# Nanobody mutations against a glutaredoxin domain-containing protein

The target was a glutaredoxin domain-containing protein from unclassified Gammaproteobacteria.

Target sequence: MSLKRKLKRVKKVTKKQNSSLIYTVYSKKNCSFCDRAITLLEDLNHQVIVKKIDEDIAHFTEMREKAPAMRTMPVIFENNDLIGGYSDLINSLEHE

Starting nanobody, numbered sequentially rather than by an antibody scheme: EVQLVESGGGLVQPGGSLRLSCAASGSIVRISTKAWYRQAPGKGRELVAGIDFFGDIDYADSVKGRFTISRDNAKNTLYLQMNSLRPEDTAVYYCAFDLFGGGYSDEADYWGQGTLVTVSS

Folding the sequences together gives this model.
Amino acid sequence: MSLKRKLKRVKKVTKKQNSSLIYTVYSKKNCSFCDRAITLLEDLNHQVIVKKIDEDIAHFTEMREKAPAMRTMPVIFENNDLIGGYSDLINSLEHE
Amino acid sequence: EVQLVESGGGLVQPGGSLRLSCAASGSIVRISTKAWYRQAPGKGRELVAGIDFFGDIDYADSVKGRFTISRDNAKNTLYLQMNSLRPEDTAVYYCAFDLFGGGYSDEADYWGQGTLVTVSS
């Protein structure tokens, strides 16, 4: 594979990561999967908004309203679409 | 700041009963999984009973049918009714609150100082 093709591949991946997608991660203290999700999304150069439910109960209320079926943390959105938890994020990213 | 204060421990004979209370402060406690743990001398801390945010209750096998966990959300208080007490129930009992999430962990977010229960003849 030529250097030009490698650079196009890197540029294509970077372009996808710099799309209009915004991730929102509802998080809390003492949550390793929350931290892993945030780190993964930041390492992929995605835009990430972190809302910690232990810092502001309004974040918890918002999370419950938007994702009433979620029983675990983290709770992750891609734009306004519920991804789910950490495992769901991994599956989502593998199919993109 | 969240504070958890246990009370109701003491000395009781085998077959007796005690009712433990855990008074909690702070609005964040309403979004917590709530549990009682105990630690006997020289042993690790173990889950006794828990009630999650959705109201689902779980008991350790060793206390099923003898202990009852309950809560009063208006008073921010967690209870453990302990009946048919045995010497093996002797331990320091801790209440613990873990912010939203379905599991029980020995590293919960907030812990009380503990209350001693001694079951002895």
């Amino acid at each position: 594979m030529s250097l030009k093709r490698k650079l196009k591949r890197v540029k294509k991946v970077t372009k996808k990561q710099n799309s209009s997608l915004i991730y929102t991660v509802y998080s809390k203290k003492n949550c390793s999967f929350c931290d892993r999700a945030i780190t993964l999304l930041e390492d992929l150069n995605h835009q990430v908004i972190v809302k910690k439910i232990d810092e502001d109960i309004a974040h918890f209320t918002e999370m419950r309203e938007k994702a009433p079926a979620m029983r675990t943390m983290p709770v992750i959105f891609e734009n306004n679409d519920l991804i789910g938890g950490y495992s769901d994020l991994i599956n989502s990213l593998e199919h993109e | 700041e969240v504070q958890l204060v246990e009370s109701g421990g003491g000395l009781v004979q085998p077959g007796g009963s005690l009712r433990l209370s855990c008074a909690a402060s702070g609005s964040i406690v309403r979004i917590s999984t709530k549990a009682w743990y105990r630690q006997a001398p020289g042993k690790g801390r173990e889950l006794v009973a828990g009630i999650d945010f959705f109201g689902d209750i779980d008991y350790a096998d060793s206390v099923k049918g003898r202990f009852t966990i309950s809560r009063d959300n208006a008073k921010n208080t967690l209870y453990l009714q302990m009946n048919s007490l045995r010497p093996e129930d002797t331990a320091v009992y801790y209440c613990a609150f873990d912010l939203f999430g379905g599991g029980y962990s020995d590293e919960a977010d907030y812990w009380g100082q503990g209350t001693l229960v001694t079951v002895s003849s």

All structures and outcomes here came from computational prediction, and none was measured.

## S27G and F54L

The binder's S27, in CDR1, grazed target I57, while its F54, in CDR2, lay against target R64 and R71. Carrying S27G and F54L, the binder was predicted to bind less well than the starting sequence, which remained the working design. The mutant could not be placed reliably. Leucine may have covered the flat arginine groups less well than a ring, but S27G could also have contributed.

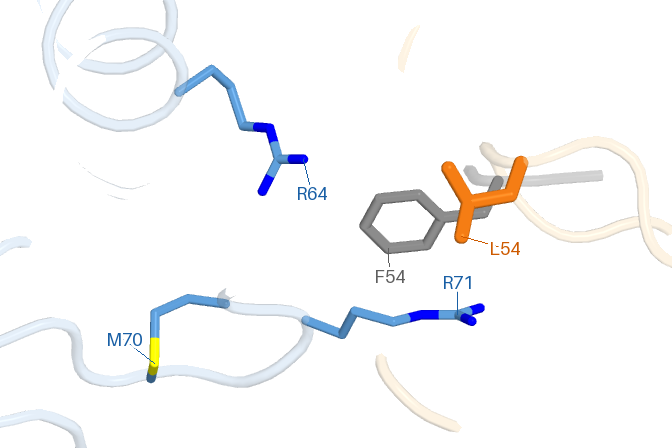
F54L with target R64, M70 and R71, showing the old side chain in gray, the new one in orange and target residues in blue. Throughout, dashed lines are the polar contacts of just the one model drawn; the text goes by what most predictions agree on, which may be fewer bonds.

## L99F

In CDR3, binder L99 rested against target K28 and D54. L99F left the nanobody a weaker predicted binder. No dependable pose emerged, though the ring was plausibly too bulky for a site that accommodated leucine.

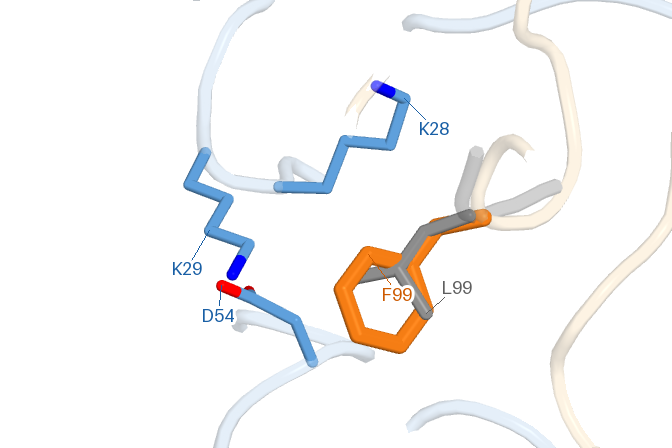
L99F with target K28, K29 and D54.

## F53R and F100T

Binder F53, in CDR2, touched target F60, and binder F100, in CDR3, sat among target F60, M63, R64, R71 and M73. With F53R and F100T, predicted binding went down, and the binding mode became uncertain. Stripping aromatic surface from this partly hydrophobic patch was a likely cause, though neither mutation could be singled out.

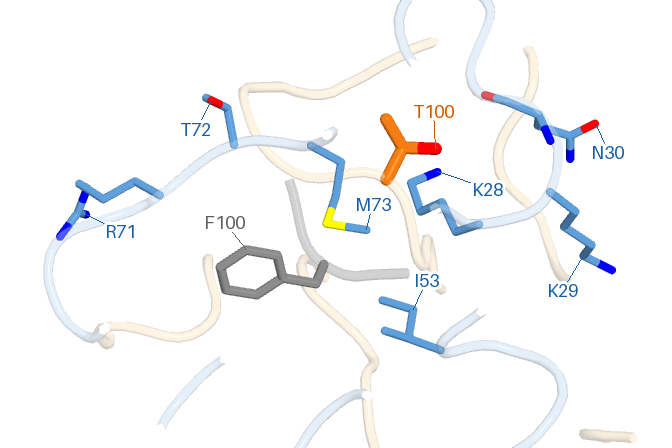
F100T, laid onto the earlier design's pose, with target K28, K29, N30, I53, R71, T72 and M73.

## F54Y and Y110P

Binder F54 contacted target R64 and R71, while Y110, in CDR3, leaned on and hydrogen-bonded to target K29. When the binder took on F54Y and Y110P, the result was a predicted loss of binding. The new contacts could not be assigned. Proline lacks tyrosine's ring and hydroxyl and restricts the backbone, but either mutation might have been responsible.

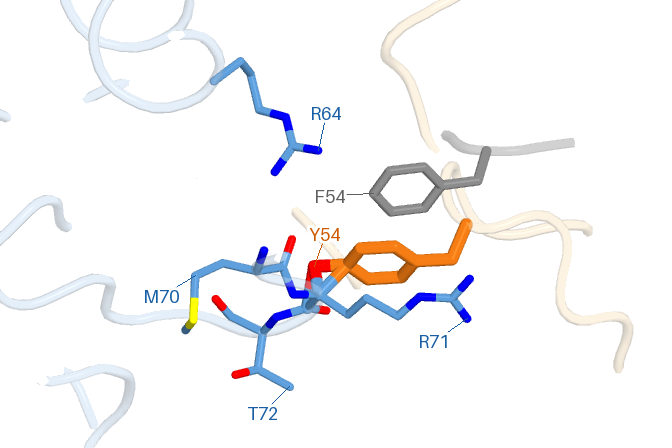
F54Y with target R64, M70, R71 and T72.

## F54L and D109N

This mutant paired F54L, facing the target's arginines, with D109N in CDR3. Binder D109 had formed a salt bridge with target K28, touched K29 and hydrogen-bonded to N30. Set against the working design, the mutant was inferior in predicted binding and had no trustworthy pose. Losing the ring, the negative charge or both could have explained this.

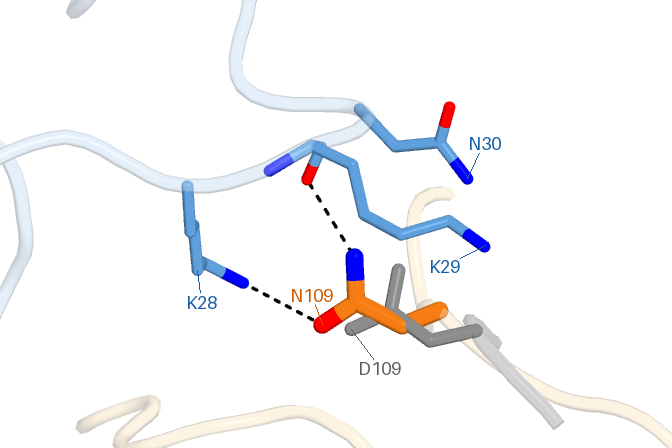
D109N with target K28, K29 and N30.

## G103D

Binder G103, in CDR3, made no lasting contact with the target. G103D left predicted binding about as it was and was not kept. The aspartate found no steady partner either, which probably explained the tolerance.

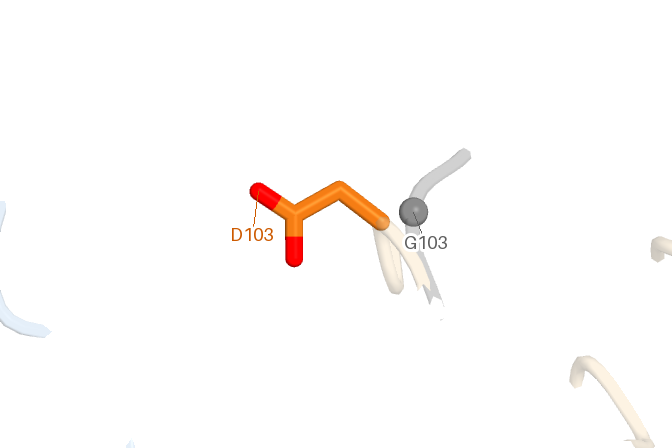
G103D, with no target residue close enough to draw.

## F54Y

Here F54Y came alone, adding a hydroxyl to the binder ring beside target R64 and R71. Carrying it, the binder was impaired in predicted binding, with no reliable placement. An aromatic ring was therefore not enough, perhaps because the hydroxyl crowded the site or was costly to remove from water.

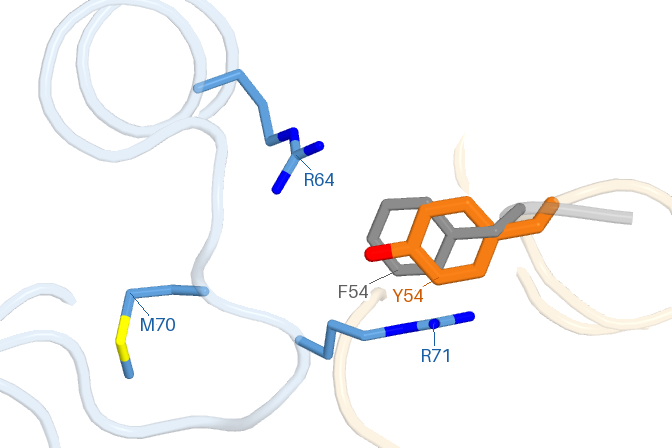
F54Y with target R64, M70 and R71.

## I31L

In CDR1, binder I31 nestled against target I53, I57 and F60. I31L left the nanobody about as good a predicted binder, and isoleucine stayed. Leucine kept target I57 and F60 but lost I53, suggesting that this hydrophobic spot allowed some variation in shape.

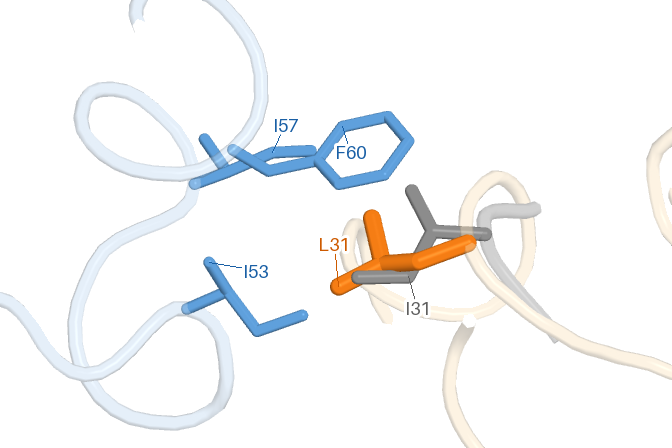
I31L with target I53, I57 and F60.

## I28L

Binder I28, also in CDR1, lay against D54 in a target loop. With I28L, predicted binding went up sharply, and this mutant became the working design.

Leucine still touched target D54. Elsewhere, binder L99 gained contact with target K29, while binder D98 and D109 lost their salt bridges to target K28. Moving the side chain's branch point may have let the loops settle differently, but the contacts did not explain so large a gain.

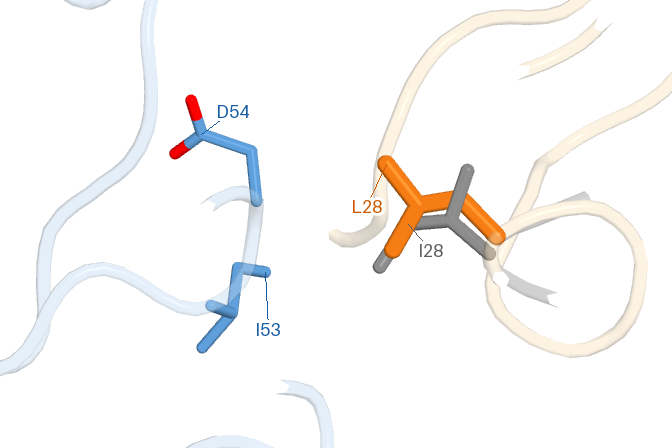
I28L with target I53 and D54.

## L99I and G103D

Binder L99 now touched target K28, K29 and D54, while G103 had no steady partner. When the binder took on L99I and G103D, predicted binding improved, and both were carried forward.

I99 exchanged target K29 for the hydrophobic I53, which binder I31 released. Binder D98 regained its salt bridge to target K28, F100 reached target T72, and D106 reached target N30. D103 made no steady contact and had been neutral in the earlier background, so a better fit of isoleucine was the likelier explanation.

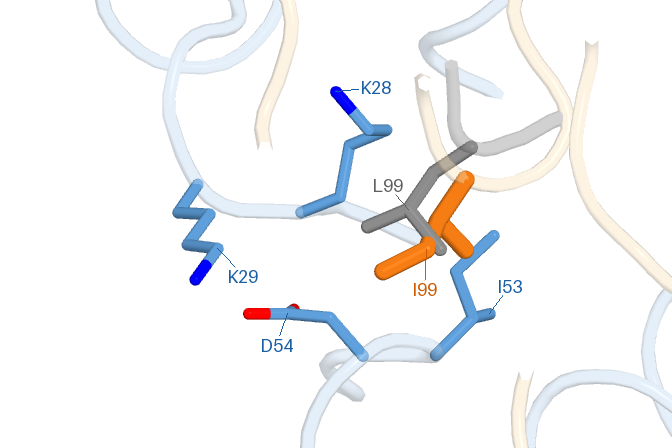
L99I with target K28, K29, I53 and D54.

## D52R and F100V

Binder D52, in CDR2, formed a salt bridge with target R71, and F100 contacted target F60, M63, R64, R71, T72 and M73. Set against the working design, the D52R and F100V mutant was far inferior in predicted binding.

R52 had no stable contact, and V100 touched target I53 but lost R64, R71 and T72. Binder F53 picked up target R64 and R71, while binder L28, I31 and F54 each lost contact with a target neighbour. Charge reversal beside an arginine and an underfilled patch could both have contributed.

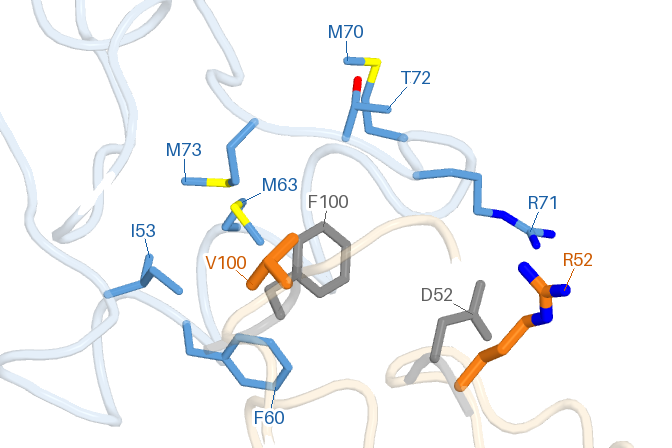
F100V and D52R with target I53, F60, M63, M70, R71, T72 and M73.

## G102A

Binder G102, in CDR3, had no persistent target contact. G102A weakened predicted binding. Alanine also stayed clear of the target, but binder D106 lost its contacts with target N30 and C31 and its hydrogen bond to the S32 backbone, while I99 gained target K29. The loop may have needed glycine's flexibility to position D106.

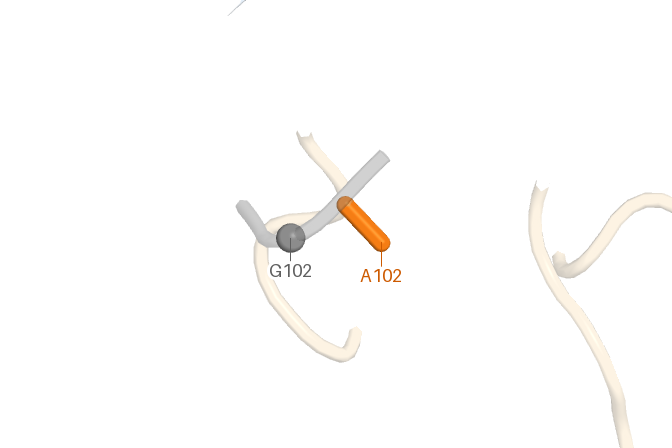
G102A, with no target residue near enough to show.

## D58K and G102A

Neither binder D58, in CDR2, nor G102 steadily touched the target. Carrying D58K and G102A, the binder was impaired in predicted binding. The new residues made no steady contacts, and binder D106 again lost target N30, C31 and the S32 backbone, consistent with an indirect effect on CDR3.

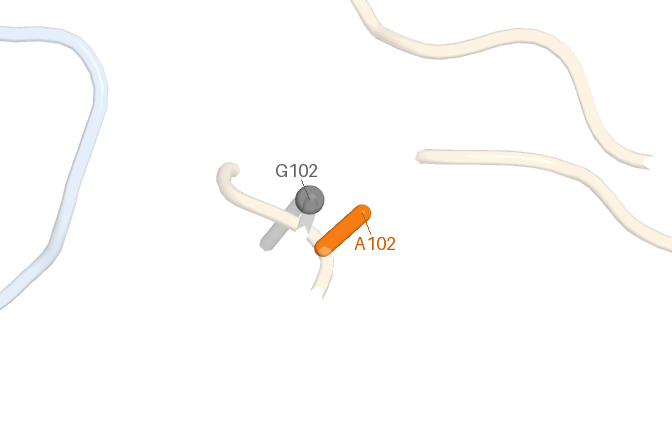
G102A, with no target residue within drawing range.

## D58K

Next, D58K alone reversed the charge at this noncontacting binder position. It left the nanobody a weaker predicted binder. Lysine found no target partner, yet binder D106 lost the same contacts and I99 gained target K29. Added positive charge may have been unfavorable near a site rich in lysine and arginine, though the link to D106 was unclear.

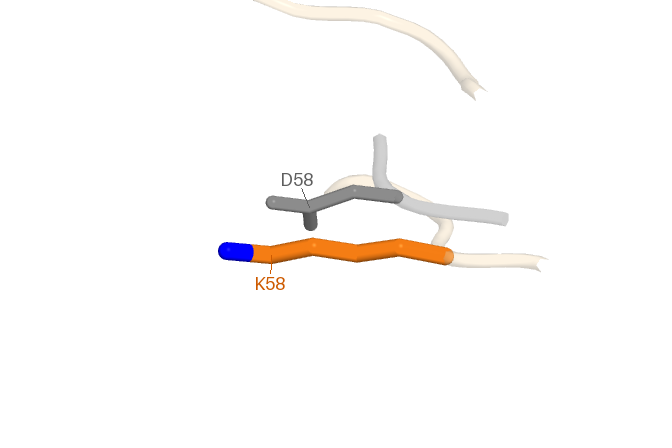
D58K, with no target residue close enough to draw.

## R30L and D56E

Binder R30, in CDR1, had no steady target contact, while binder D56, in CDR2, formed a salt bridge with target R71. With R30L and D56E, predicted binding went down.

E56 kept the bridge, and L30 remained unengaged. Binder I99 gained a backbone hydrogen bond to target K28 and contact with K29, but F100 lost target T72 and D106 lost target N30 and C31. Either mutation might have shifted how CDR3 sat.

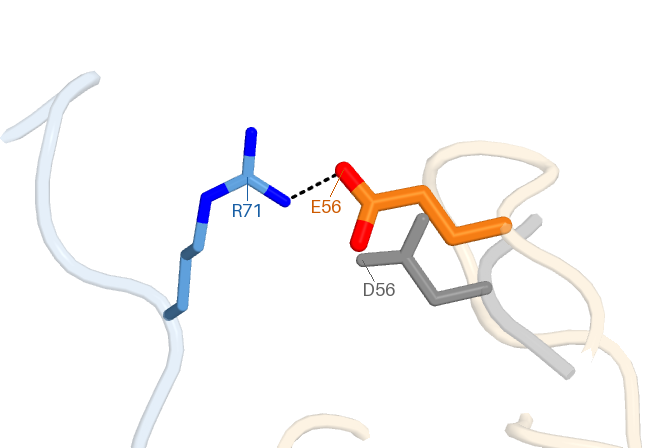
D56E with target R71.

## F100Q

Binder F100 spanned target helix residues F60, M63 and R64 and loop residues R71, T72 and M73. When the binder took on F100Q, the result was a large predicted loss of binding, with no credible pose. A flexible, polar amide probably could not replace the ring against phenylalanine and methionine side chains.

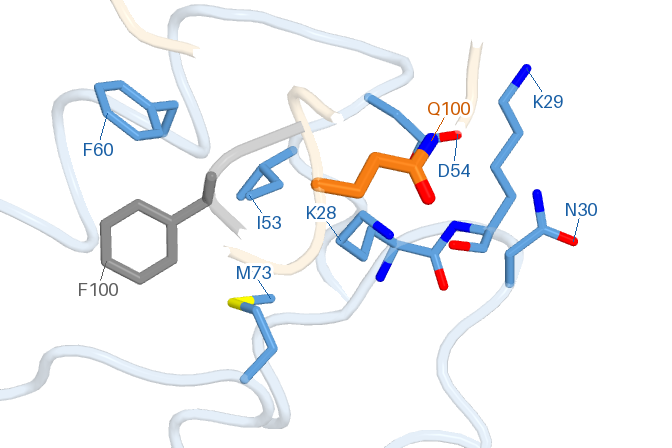
F100Q, laid onto the earlier design's pose, with target K28, K29, N30, I53, D54, F60 and M73.

## D106L

Binder D106, in CDR3, touched target N30 and C31 and hydrogen-bonded to the backbone and side chain of S32. Set against the working design, the D106L mutant was inferior in predicted binding. Leucine made no lasting target contact, most likely because its side chain could not accept those hydrogen bonds.

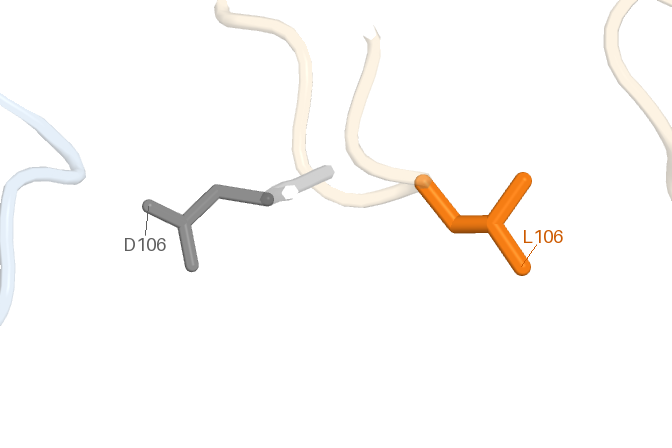
D106L, with the old binder laid onto the new pose and no target residue close enough to draw.

## F53D and G101S

Binder F53 rested on target F60, and G101, in CDR3, brushed target R71. Together, F53D and G101S greatly weakened predicted binding. D53 lost target F60 and only skimmed R64, S101 still brushed target R71, and binder F100 gained target I53. Lost aromatic packing was a plausible cause, although serine might also have constrained the loop.

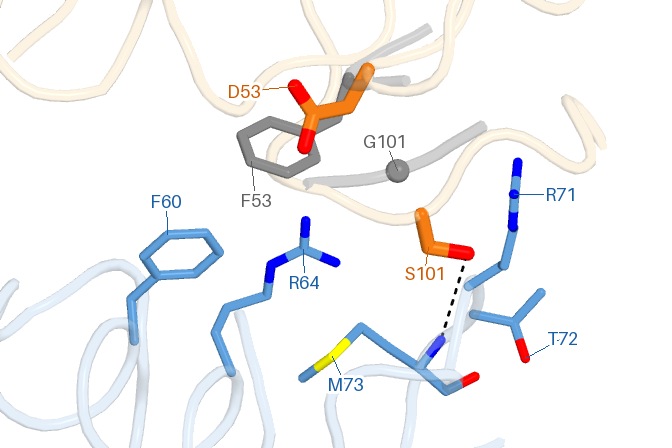
F53D and G101S with target F60, R64, R71, T72 and M73.

## S27E and L28Y

In the working design, binder S27 had no steady contact, and L28 touched target D54. Carrying S27E and L28Y, the binder was improved in predicted binding, and both were kept.

E27 lay against target I57. Y28 contacted target D54 and I57 and hydrogen-bonded to the backbone of I53, D54 and I57. Tyrosine's reach and hydroxyl appeared to suit this stretch, though neither mutation was tested alone.

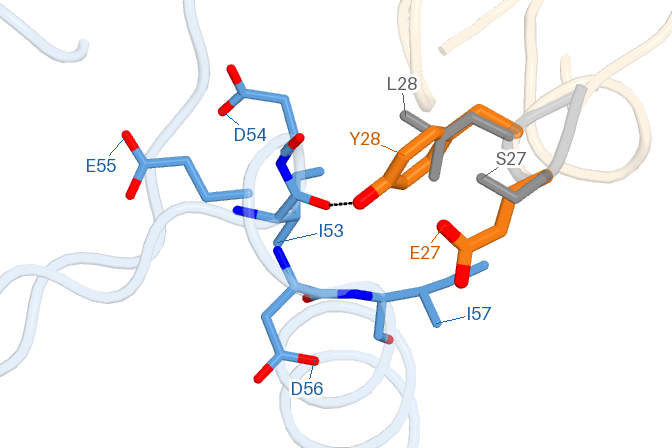
L28Y and S27E with target I53, D54, E55, D56 and I57.

## The final design and what the predictions favored

The best design carried S27E, I28Y (by way of leucine), L99I and G103D. It was predicted to bind far better than the starting nanobody, with a confidently modelled interface.

Final sequence: EVQLVESGGGLVQPGGSLRLSCAASGEYVRISTKAWYRQAPGKGRELVAGIDFFGDIDYADSVKGRFTISRDNAKNTLYLQMNSLRPEDTAVYYCAFDIFGGDYSDEADYWGQGTLVTVSS

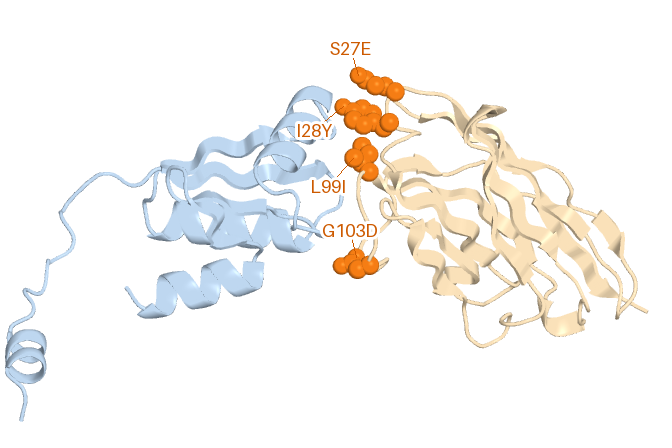
The whole final complex, with the target pale blue, the binder pale orange and side chains that differ from the start as orange spheres.

The predictions favored an aromatic core: binder F100 in the patch around target F60, M63 and M73, F53 on target F60, and F54 against target R64 and R71. Beside it, they favored aliphatic side chains at binder positions 31 (isoleucine or leucine) and 99 (probably best as isoleucine). In CDR1, tyrosine at 28, together with glutamate at 27, suited the target stretch from I53 to I57.

Acidic binder residues surrounded this core, with D52 and D56 pairing with target R71, D98 and D109 with target K28, and D106 accepting hydrogen bonds from target S32. The K28 bridges seemed less essential, since a large predicted gain came despite their loss.

Taken singly, the binder changes that the predictions disfavored were glutamine at 100, tyrosine at 54, phenylalanine at 99, leucine at 106 and, even without direct target contact, lysine at 58 and alanine at 102. Charged residues at 53, smaller residues at 54 or 100 and charge reversal at 52 also looked worth avoiding, although that evidence came only from paired mutations.